Researcher: The target is an NAD(P)-dependent oxidoreductase from Corynebacterium sp.

Target sequence: DIVVISVPGPRDGSSVQPIIDAHAALVPALAESPVAANTRFFIVGGAGATLTEDGTMLLDTPGFPEAYKPEAQSFAKILDLYKASPENLDWVMLAPAPEIGPGPAAASYDLGGDHPAGAAVTAGTFAVATLDELETPAHRRQRFTVADA

Starting minibinder: FNDPDIEEEPFPGDRKKKILESLENSKEKKVFVLSRAGDGTRLISIPMKSKNFREKLLKILVRVFSQL

The predicted pose of the binder on its target:
Amino acid sequence: DIVVISVPGPRDGSSVQPIIDAHAALVPALAESPVAANTRFFIVGGAGATLTEDGTMLLDTPGFPEAYKPEAQSFAKILDLYKASPENLDWVMLAPAPEIGPGPAAASYDLGGDHPAGAAVTAGTFAVATLDELETPAHRRQRFTVADA
Amino acid sequence: FNDPDIEEEPFPGDRKKKILESLENSKEKKVFVLSRAGDGTRLISIPMKSKNFREKLLKILVRVFSQL
Repeated sequence: DIVVISVPGPRDGSSVQPIIDAHAALVPALAESPVAANTRFFIVGGAGATLTEDGTMLLDTPGFPEAYKPEAQSFAKILDLYKASPENLDWVMLAPAPEIGPGPAAASYDLGGDHPAGAAVTAGTFAVATLDELETPAHRRQRFTVADA
Repeated sequence: FNDPDIEEEPFPGDRKKKILESLENSKEKKVFVLSRAGDGTRLISIPMKSKNFREKLLKILVRVFSQL
């Protein structure tokens, strides 16, 4: 089976702690369960936890919107939770580009590692990149990034 | 979705318990998509053997990712 988890944090001032807590409880439970042997976990990350060339998270750079910082910080913590998970847990995280919104899939896309792959990505492009990874796994137990080419 | 292969249900409860139960009770290989809809969390599923599986899963993912 495949489980795609796409639950962003609140941006209205509500606490992001429930989302962090949900992943913190989920990771050990999945790793201990027999289902982990037959299941891949695909987590949608956040652009704010991706890294600039010097290793600084985008959320820590000047000009990052304050309203998005709590959610971005939660995805940084969530990434750490999955990185610390038992090695039998088959997880992968795809973080969008900093500008994400509705739109048709681009004709092509770029992938990155821990750095943004570009400035923007549409929901359509993000969906195609997700399908491609699920059909032909190229990443395991790591975060990667995508942007419209 | 208006598609007999796609199931969608509210998911307001404990994500750990619901995800484990869905995986343990699954009689065939499926993709499960956990997403936020404005009033709560939803669980969407589609069997991997579904006719036009790629096209159907793409539609699910586009809807889910348009809400990000």

Modeller: All structures and binding effects here come from computation, not measurement.

Researcher: Does the binder substitution Leu23Asn leave binding intact?

Modeller: No, it is predicted to impair binding. In the binder's first helix, Leu23 rests against target Asp1, Val3, Val35, Thr39 and Phe41, whereas asparagine reaches only Val35. A polar amide probably suits this largely nonpolar patch poorly. The starting design remains the template, the best design so far.

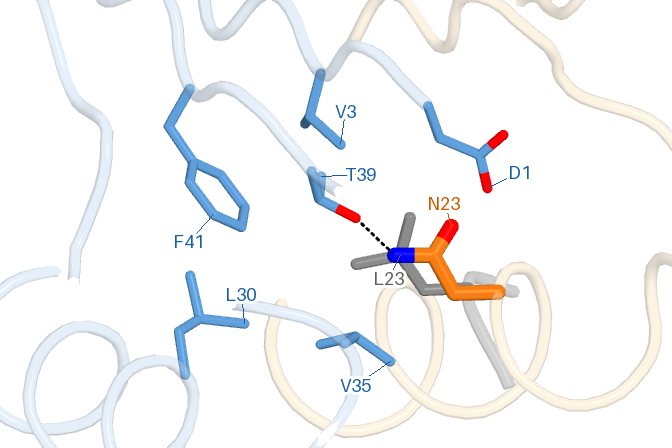
Leu23Asn, with the old side chain gray, the new one orange, and target residues including Val3, Val35 and Phe41 blue. These views use one predicted model apiece and draw its polar contacts as dashes; the text counts only contacts that most of the models share.

Researcher: Would Ile19Leu, Leu23Asn and Leu57Tyr together count as affinity-maturing?

Modeller: No, predicted affinity erodes sharply. In the template, Ile19 touches target Leu26, and Leu57, in the second helix, touches target Leu131. The variant cannot be placed reliably on the target, so no new contacts explain the result. Leu23Asn probably contributes, being unfavorable alone.

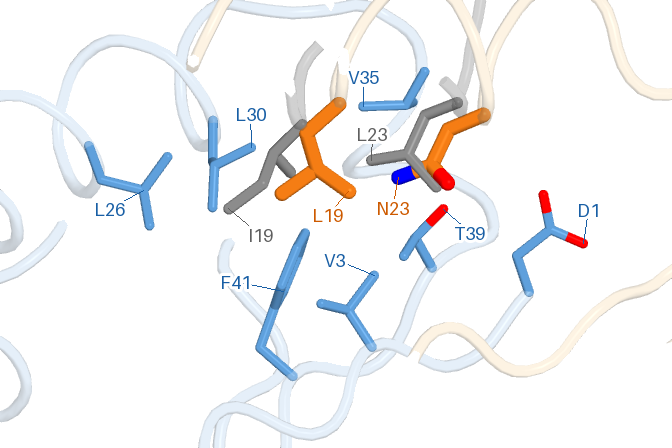
Leu23Asn and Ile19Leu near target Val3, Leu26, Val35 and Phe41.

Researcher: Do Leu23Val, Leu61Ile and Phe65His make a weaker binder?

Modeller: Yes, a weaker one is predicted. Val23 keeps only target Asp1 and Val35. In the second helix, Ile61 loses target Leu131, while His65 hydrogen-bonds to target Thr130 but gives up Val44 and Ala123. Thinner packing from both helices is a plausible cause, though no substitution is isolated.

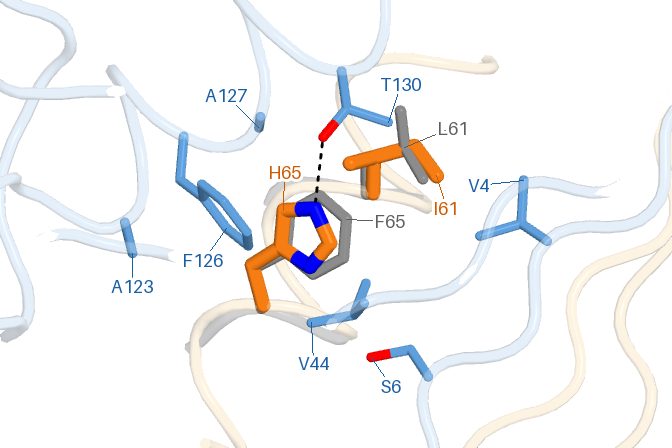
Phe65His and Leu61Ile beside target Val44, Ala123, Phe126, Ala127 and Thr130.

Researcher: Up, down or flat: how does Arg15Phe affect binding?

Modeller: Up, in the prediction. Arg15, in the first helix, lies against target Val7 and Ala22. Phenylalanine keeps both and adds the target's Ile19, with some neighboring contacts shifting. These nonpolar partners probably suit an aromatic ring better than a charged side chain. This variant becomes the template.

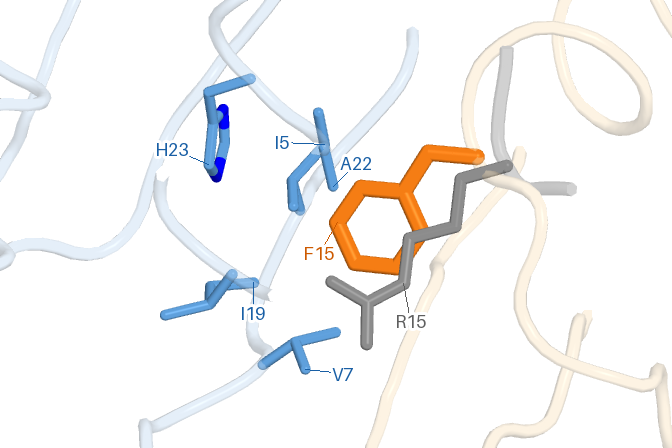
Arg15Phe among target Ile5, Val7, Ile19, Ala22 and His23.

Researcher: Does Pro12Glu leave affinity intact?

Modeller: Yes, computed affinity is about the same. Neither residue at this binder loop position makes lasting contact with the target, which may explain why a new charge matters little. The template keeps proline.

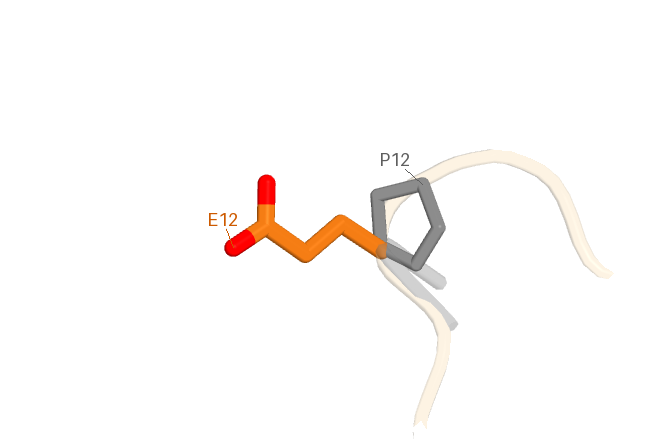
Pro12Glu, with no target residue near enough to draw.

Researcher: How does a variant with Phe15Val, Phe32Leu and Leu57Glu bind compared with the template?

Modeller: More weakly, as modelled. Val15 loses the ring's contacts with target Val7, Ile19 and Ala22. In the second strand, Leu32 retains the backbone hydrogen bonds but no longer touches target Asp1. Glu57 sets a charge against target Leu131. Both the smaller side chains and that mismatch could contribute.

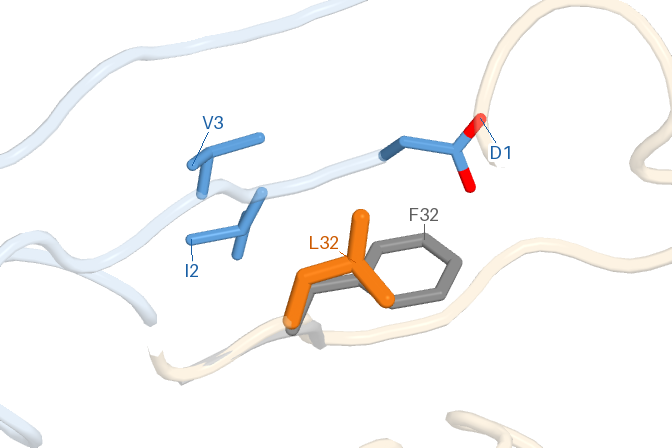
Phe32Leu beside target Asp1, Ile2 and Val3.

Researcher: Is binding preserved with Ser50Ala?

Modeller: Yes, predicted binding is essentially untouched. Neither serine nor alanine in this binder loop steadily engages the target, so the hydroxyl seems dispensable. The substitution is not carried forward.

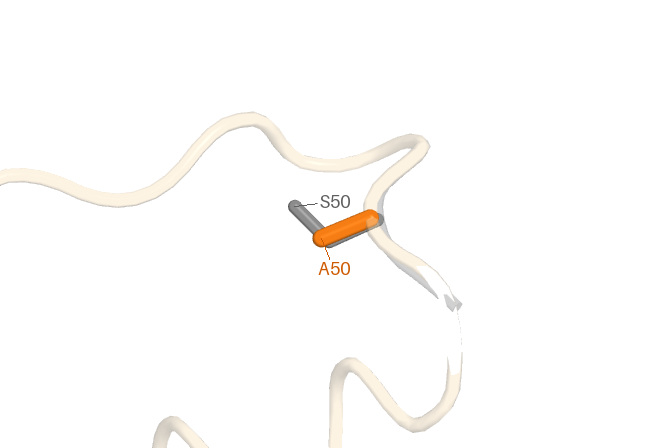
Ser50Ala, with no target residue within drawing range.

Researcher: Would Lys30Ile, Val33Tyr and Ser35Thr mature affinity?

Modeller: No, modelled affinity falls steeply. All three lie in the second strand, which pairs with a target strand. Val33 rests on target Val4, but Tyr33 rests on Val3 and forms backbone hydrogen bonds with Val4 and Ser6. Backbone pairing with target Ile2 moves from binder positions 30 and 32 to Val31, while position 35 stays marginal. This suggests an unfavorable slip in strand alignment, which cannot be assigned to one substitution.

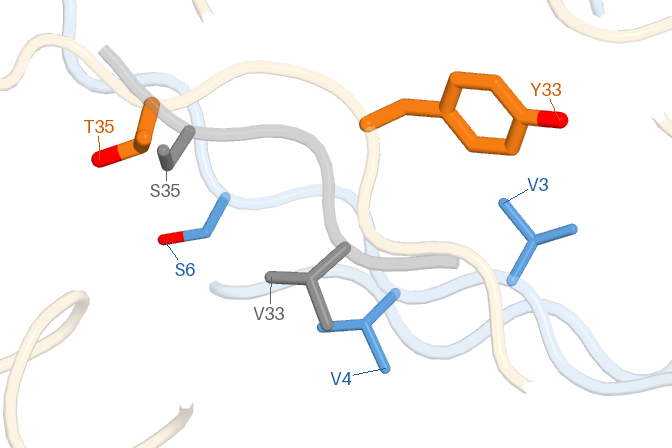
Val33Tyr and Ser35Thr near target Val3, Val4 and Ser6, with the old binder overlaid on the new pose.

Researcher: Is the binder weaker with Val31Ile, Arg36Ser and Val64Asn?

Modeller: Yes, it is predicted to be far weaker. In the second strand, Ile31 still touches target Ile2, and Ser36 trades arginine's hydrogen bond to the backbone of target Pro8 for backbone pairing with Ser6. Asn64, in the second helix, also hydrogen-bonds to target Ser6. The new bonds may not repay the cost of shedding water, but the contacts hardly explain so large a loss.

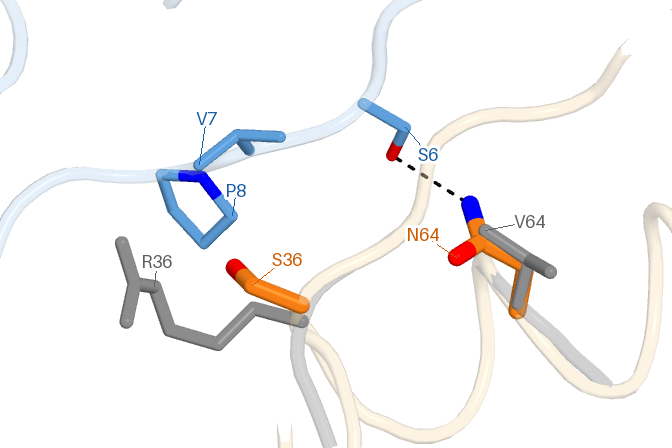
Arg36Ser and Val64Asn around target Ser6, Val7 and Pro8.

Researcher: Does binding go up, down or stay flat with Ile19Asp, Ser26Tyr and Arg36Phe?

Modeller: Far down, by prediction. Asp19 loses isoleucine's packing with target Val3 and Leu26, poor partners for a carboxylate. In a binder loop, Ser26 grazes target Asp1, while Tyr26 finds no stable partner. Phe36 pairs with the backbone of target Ser6 but loses Val7 and the Pro8 bond. That bond also disappears in the previous round, hinting that Arg36 matters, though neither round isolates it.

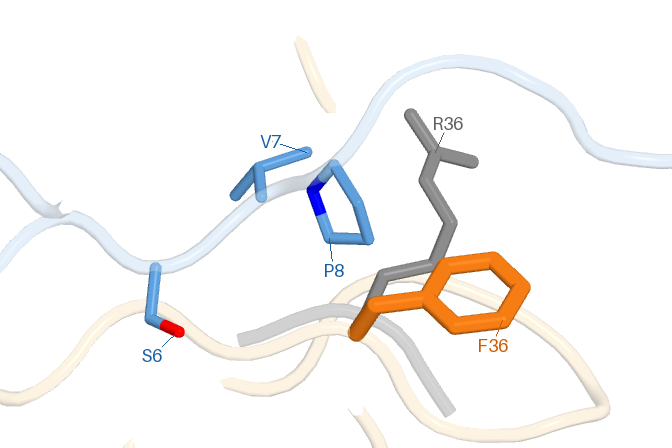
Arg36Phe beside target Ser6, Val7 and Pro8.

Researcher: Does affinity hold with Leu20Pro, Glu24Arg and Phe32Thr?

Modeller: No, expected affinity drops. Thr32 preserves the strand pairing but loses the ring's packing against target Asp1 and Val3. Arg24 touches target Val35, as glutamate does. Position 20 stays at the fringe, though proline could distort the first helix. Either lost packing or helix strain might be responsible.

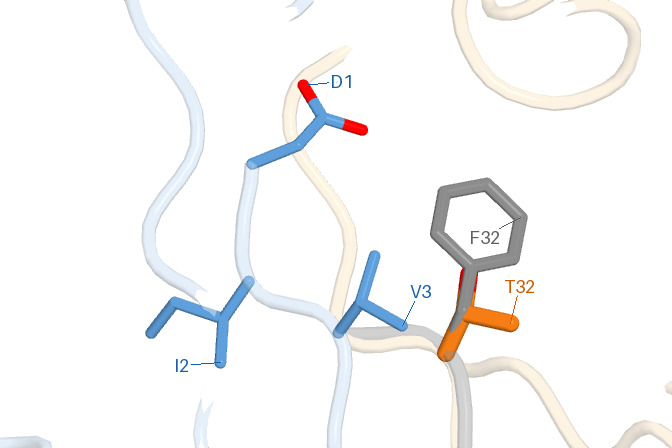
Phe32Thr next to target Asp1, Ile2 and Val3.

Researcher: Describe binding with Lys30Arg, Thr41His and Leu57Tyr relative to the template.

Modeller: It is modelled as weaker. Arg30 keeps the backbone bonds to target Asp1 and Ile2. His41, in the third strand, settles against target Val7, and Tyr57 adds target Leu134 to Leu131. Binder Met48 loses target Asp1, but the contacts offer no clear explanation.

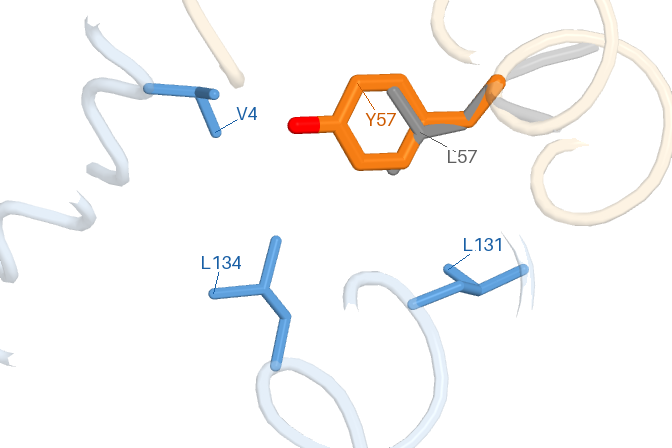
Leu57Tyr near target Val4, Leu131 and Leu134.

Researcher: Do Pro12Glu, Lys16Ala and Thr41Tyr leave binding intact?

Modeller: Yes, and they are predicted to improve it. In the first helix, Lys16 touches target Leu26 and Ala29, whereas Ala16 touches Ala22 and Leu26. Binder Ile19 gains target Ile5, and binder Leu20 gains target Leu26, so alanine may let the helix sit more snugly. Tyr41 lies against target Val7, which threonine only brushes. Glu12 still has no steady partner and is neutral alone, pointing to the other two without separating them. All three enter the template.

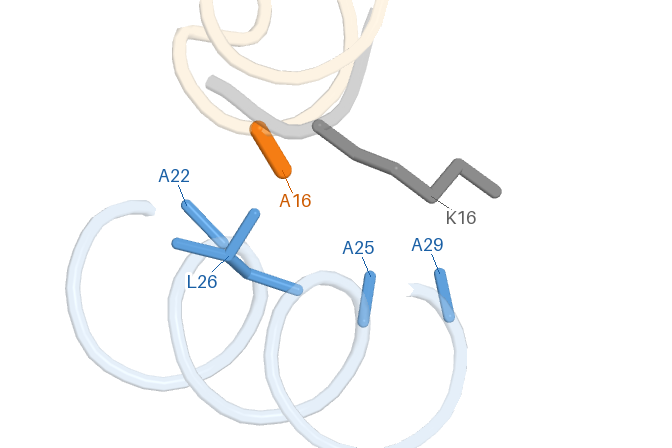
Lys16Ala facing target Ala22, Ala25, Leu26 and Ala29.

Researcher: Would Leu23Lys be an affinity-maturing substitution?

Modeller: No, it erodes computed affinity. Lysine gains a salt bridge with target Asp1 and a hydrogen bond to Thr39, but loses Val3 and Phe41. Asparagine alone and valine in combination lose those same partners, suggesting that leucine's nonpolar fit is worth more than the added polar bonds.

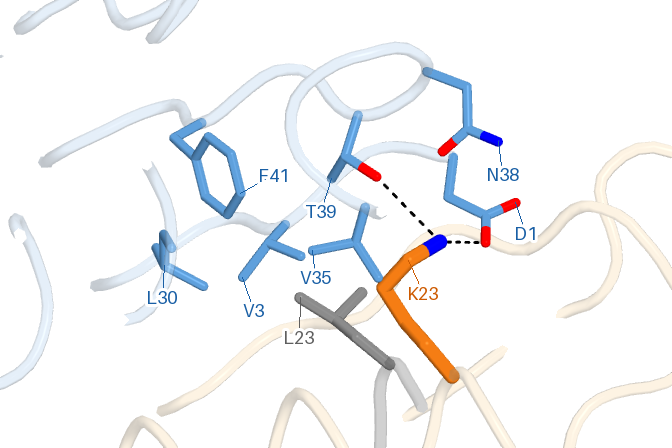
Leu23Lys among target Asp1, Val3, Val35, Thr39 and Phe41.

Researcher: Does Glu28Tyr weaken the binder?

Modeller: It is not weaker, just about equivalent in the prediction. Both residues only skim target Asp1 from a binder loop, so the ring apparently finds little to grip. The template is unchanged.

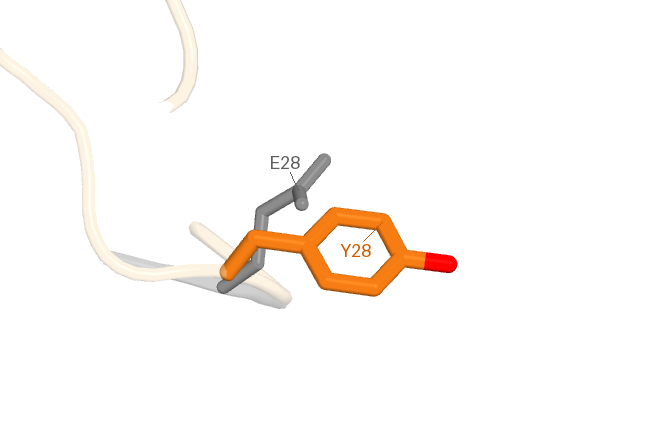
Glu28Tyr, with no target residue close enough to show.

Researcher: Up, down or flat for Ala16Tyr, Ser26His and Arg54Val?

Modeller: Down, as predicted. Tyr16 adds target Ala25, and His26 hydrogen-bonds to target Asp1. In the second helix, Val54 still touches target Leu131 and Glu135 but cannot form arginine's salt bridges with Asp132 and Glu135. Losing that charge pairing is a plausible cause, although bulk at position 16 could also contribute.

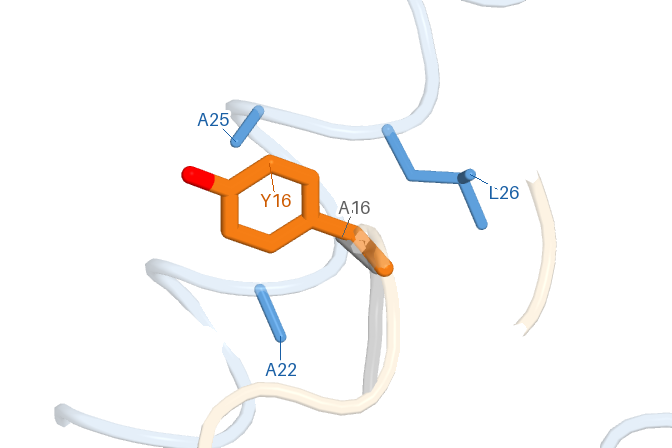
Ala16Tyr against target Ala22, Ala25 and Leu26.

Researcher: Does Lys30Arg alone leave affinity intact?

Modeller: Yes, predicted affinity is intact, and the template keeps lysine. Both residues bond to target Asp1 and Ile2 through their backbone, which probably explains the tolerance. The earlier loss with Lys30Arg therefore more likely involves Thr41His or Leu57Tyr, though that round uses a different template.

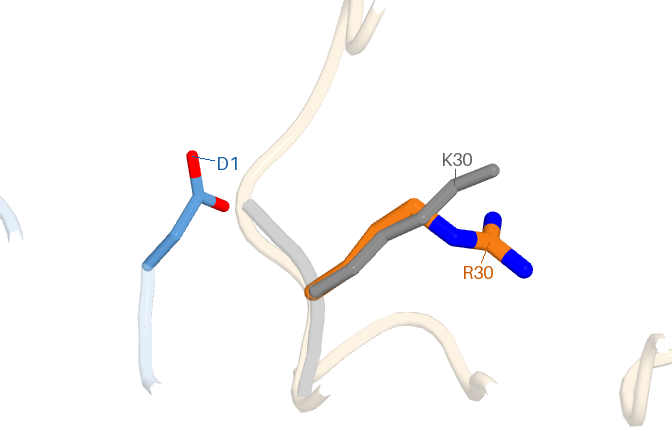
Lys30Arg beside target Asp1.

Researcher: Which design is best overall?

Modeller: The one carrying Pro12Glu, Arg15Phe, Lys16Ala and Thr41Tyr. It is predicted to bind far better than the start, with a confidently modelled interface.

Its sequence: FNDPDIEEEPFEGDFAKKILESLENSKEKKVFVLSRAGDGYRLISIPMKSKNFREKLLKILVRVFSQL

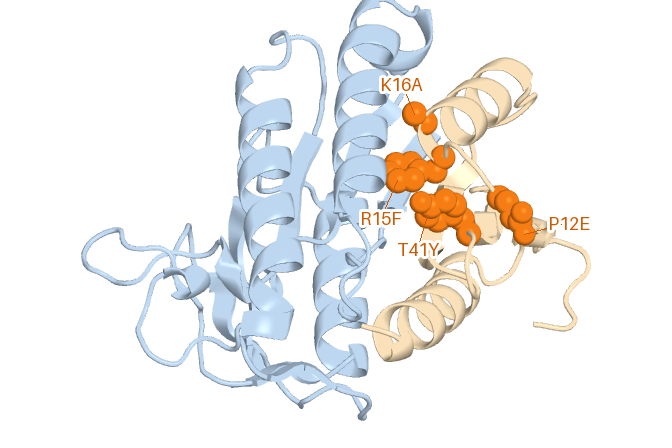
The final complex, with the target pale blue, the binder pale orange and the substituted side chains as orange spheres.

Researcher: What does this target want from a binder?

Modeller: The predictions favor a paired strand supported by two helices with nonpolar faces. Binder positions 30, 32 and 34 bond to the backbone of target Ile2, Val4 and Ser6, with Phe32 adding packing and Arg36 reaching target Pro8.

In the first helix, the clearest preferences are an aromatic ring at 15 and leucine at 23. Combined substitutions also suggest a small residue at 16, a nonpolar one at 19 and, in the third strand, tyrosine at 41. In the second helix, binder Leu57, Leu58, Leu61 and Phe65 cover the surface around target Ala127 and Leu131, while Arg54 pairs with target Asp132 and Glu135.

The predictions disfavor polar residues at 23, and combinations that shift the strand, put charges against nonpolar patches, place proline in the first helix, or remove Phe32, Arg36 or Arg54. Single substitutions at loop positions 12, 28 and 50 offer little, and extra hydrogen bonds are no dependable replacement for nonpolar packing.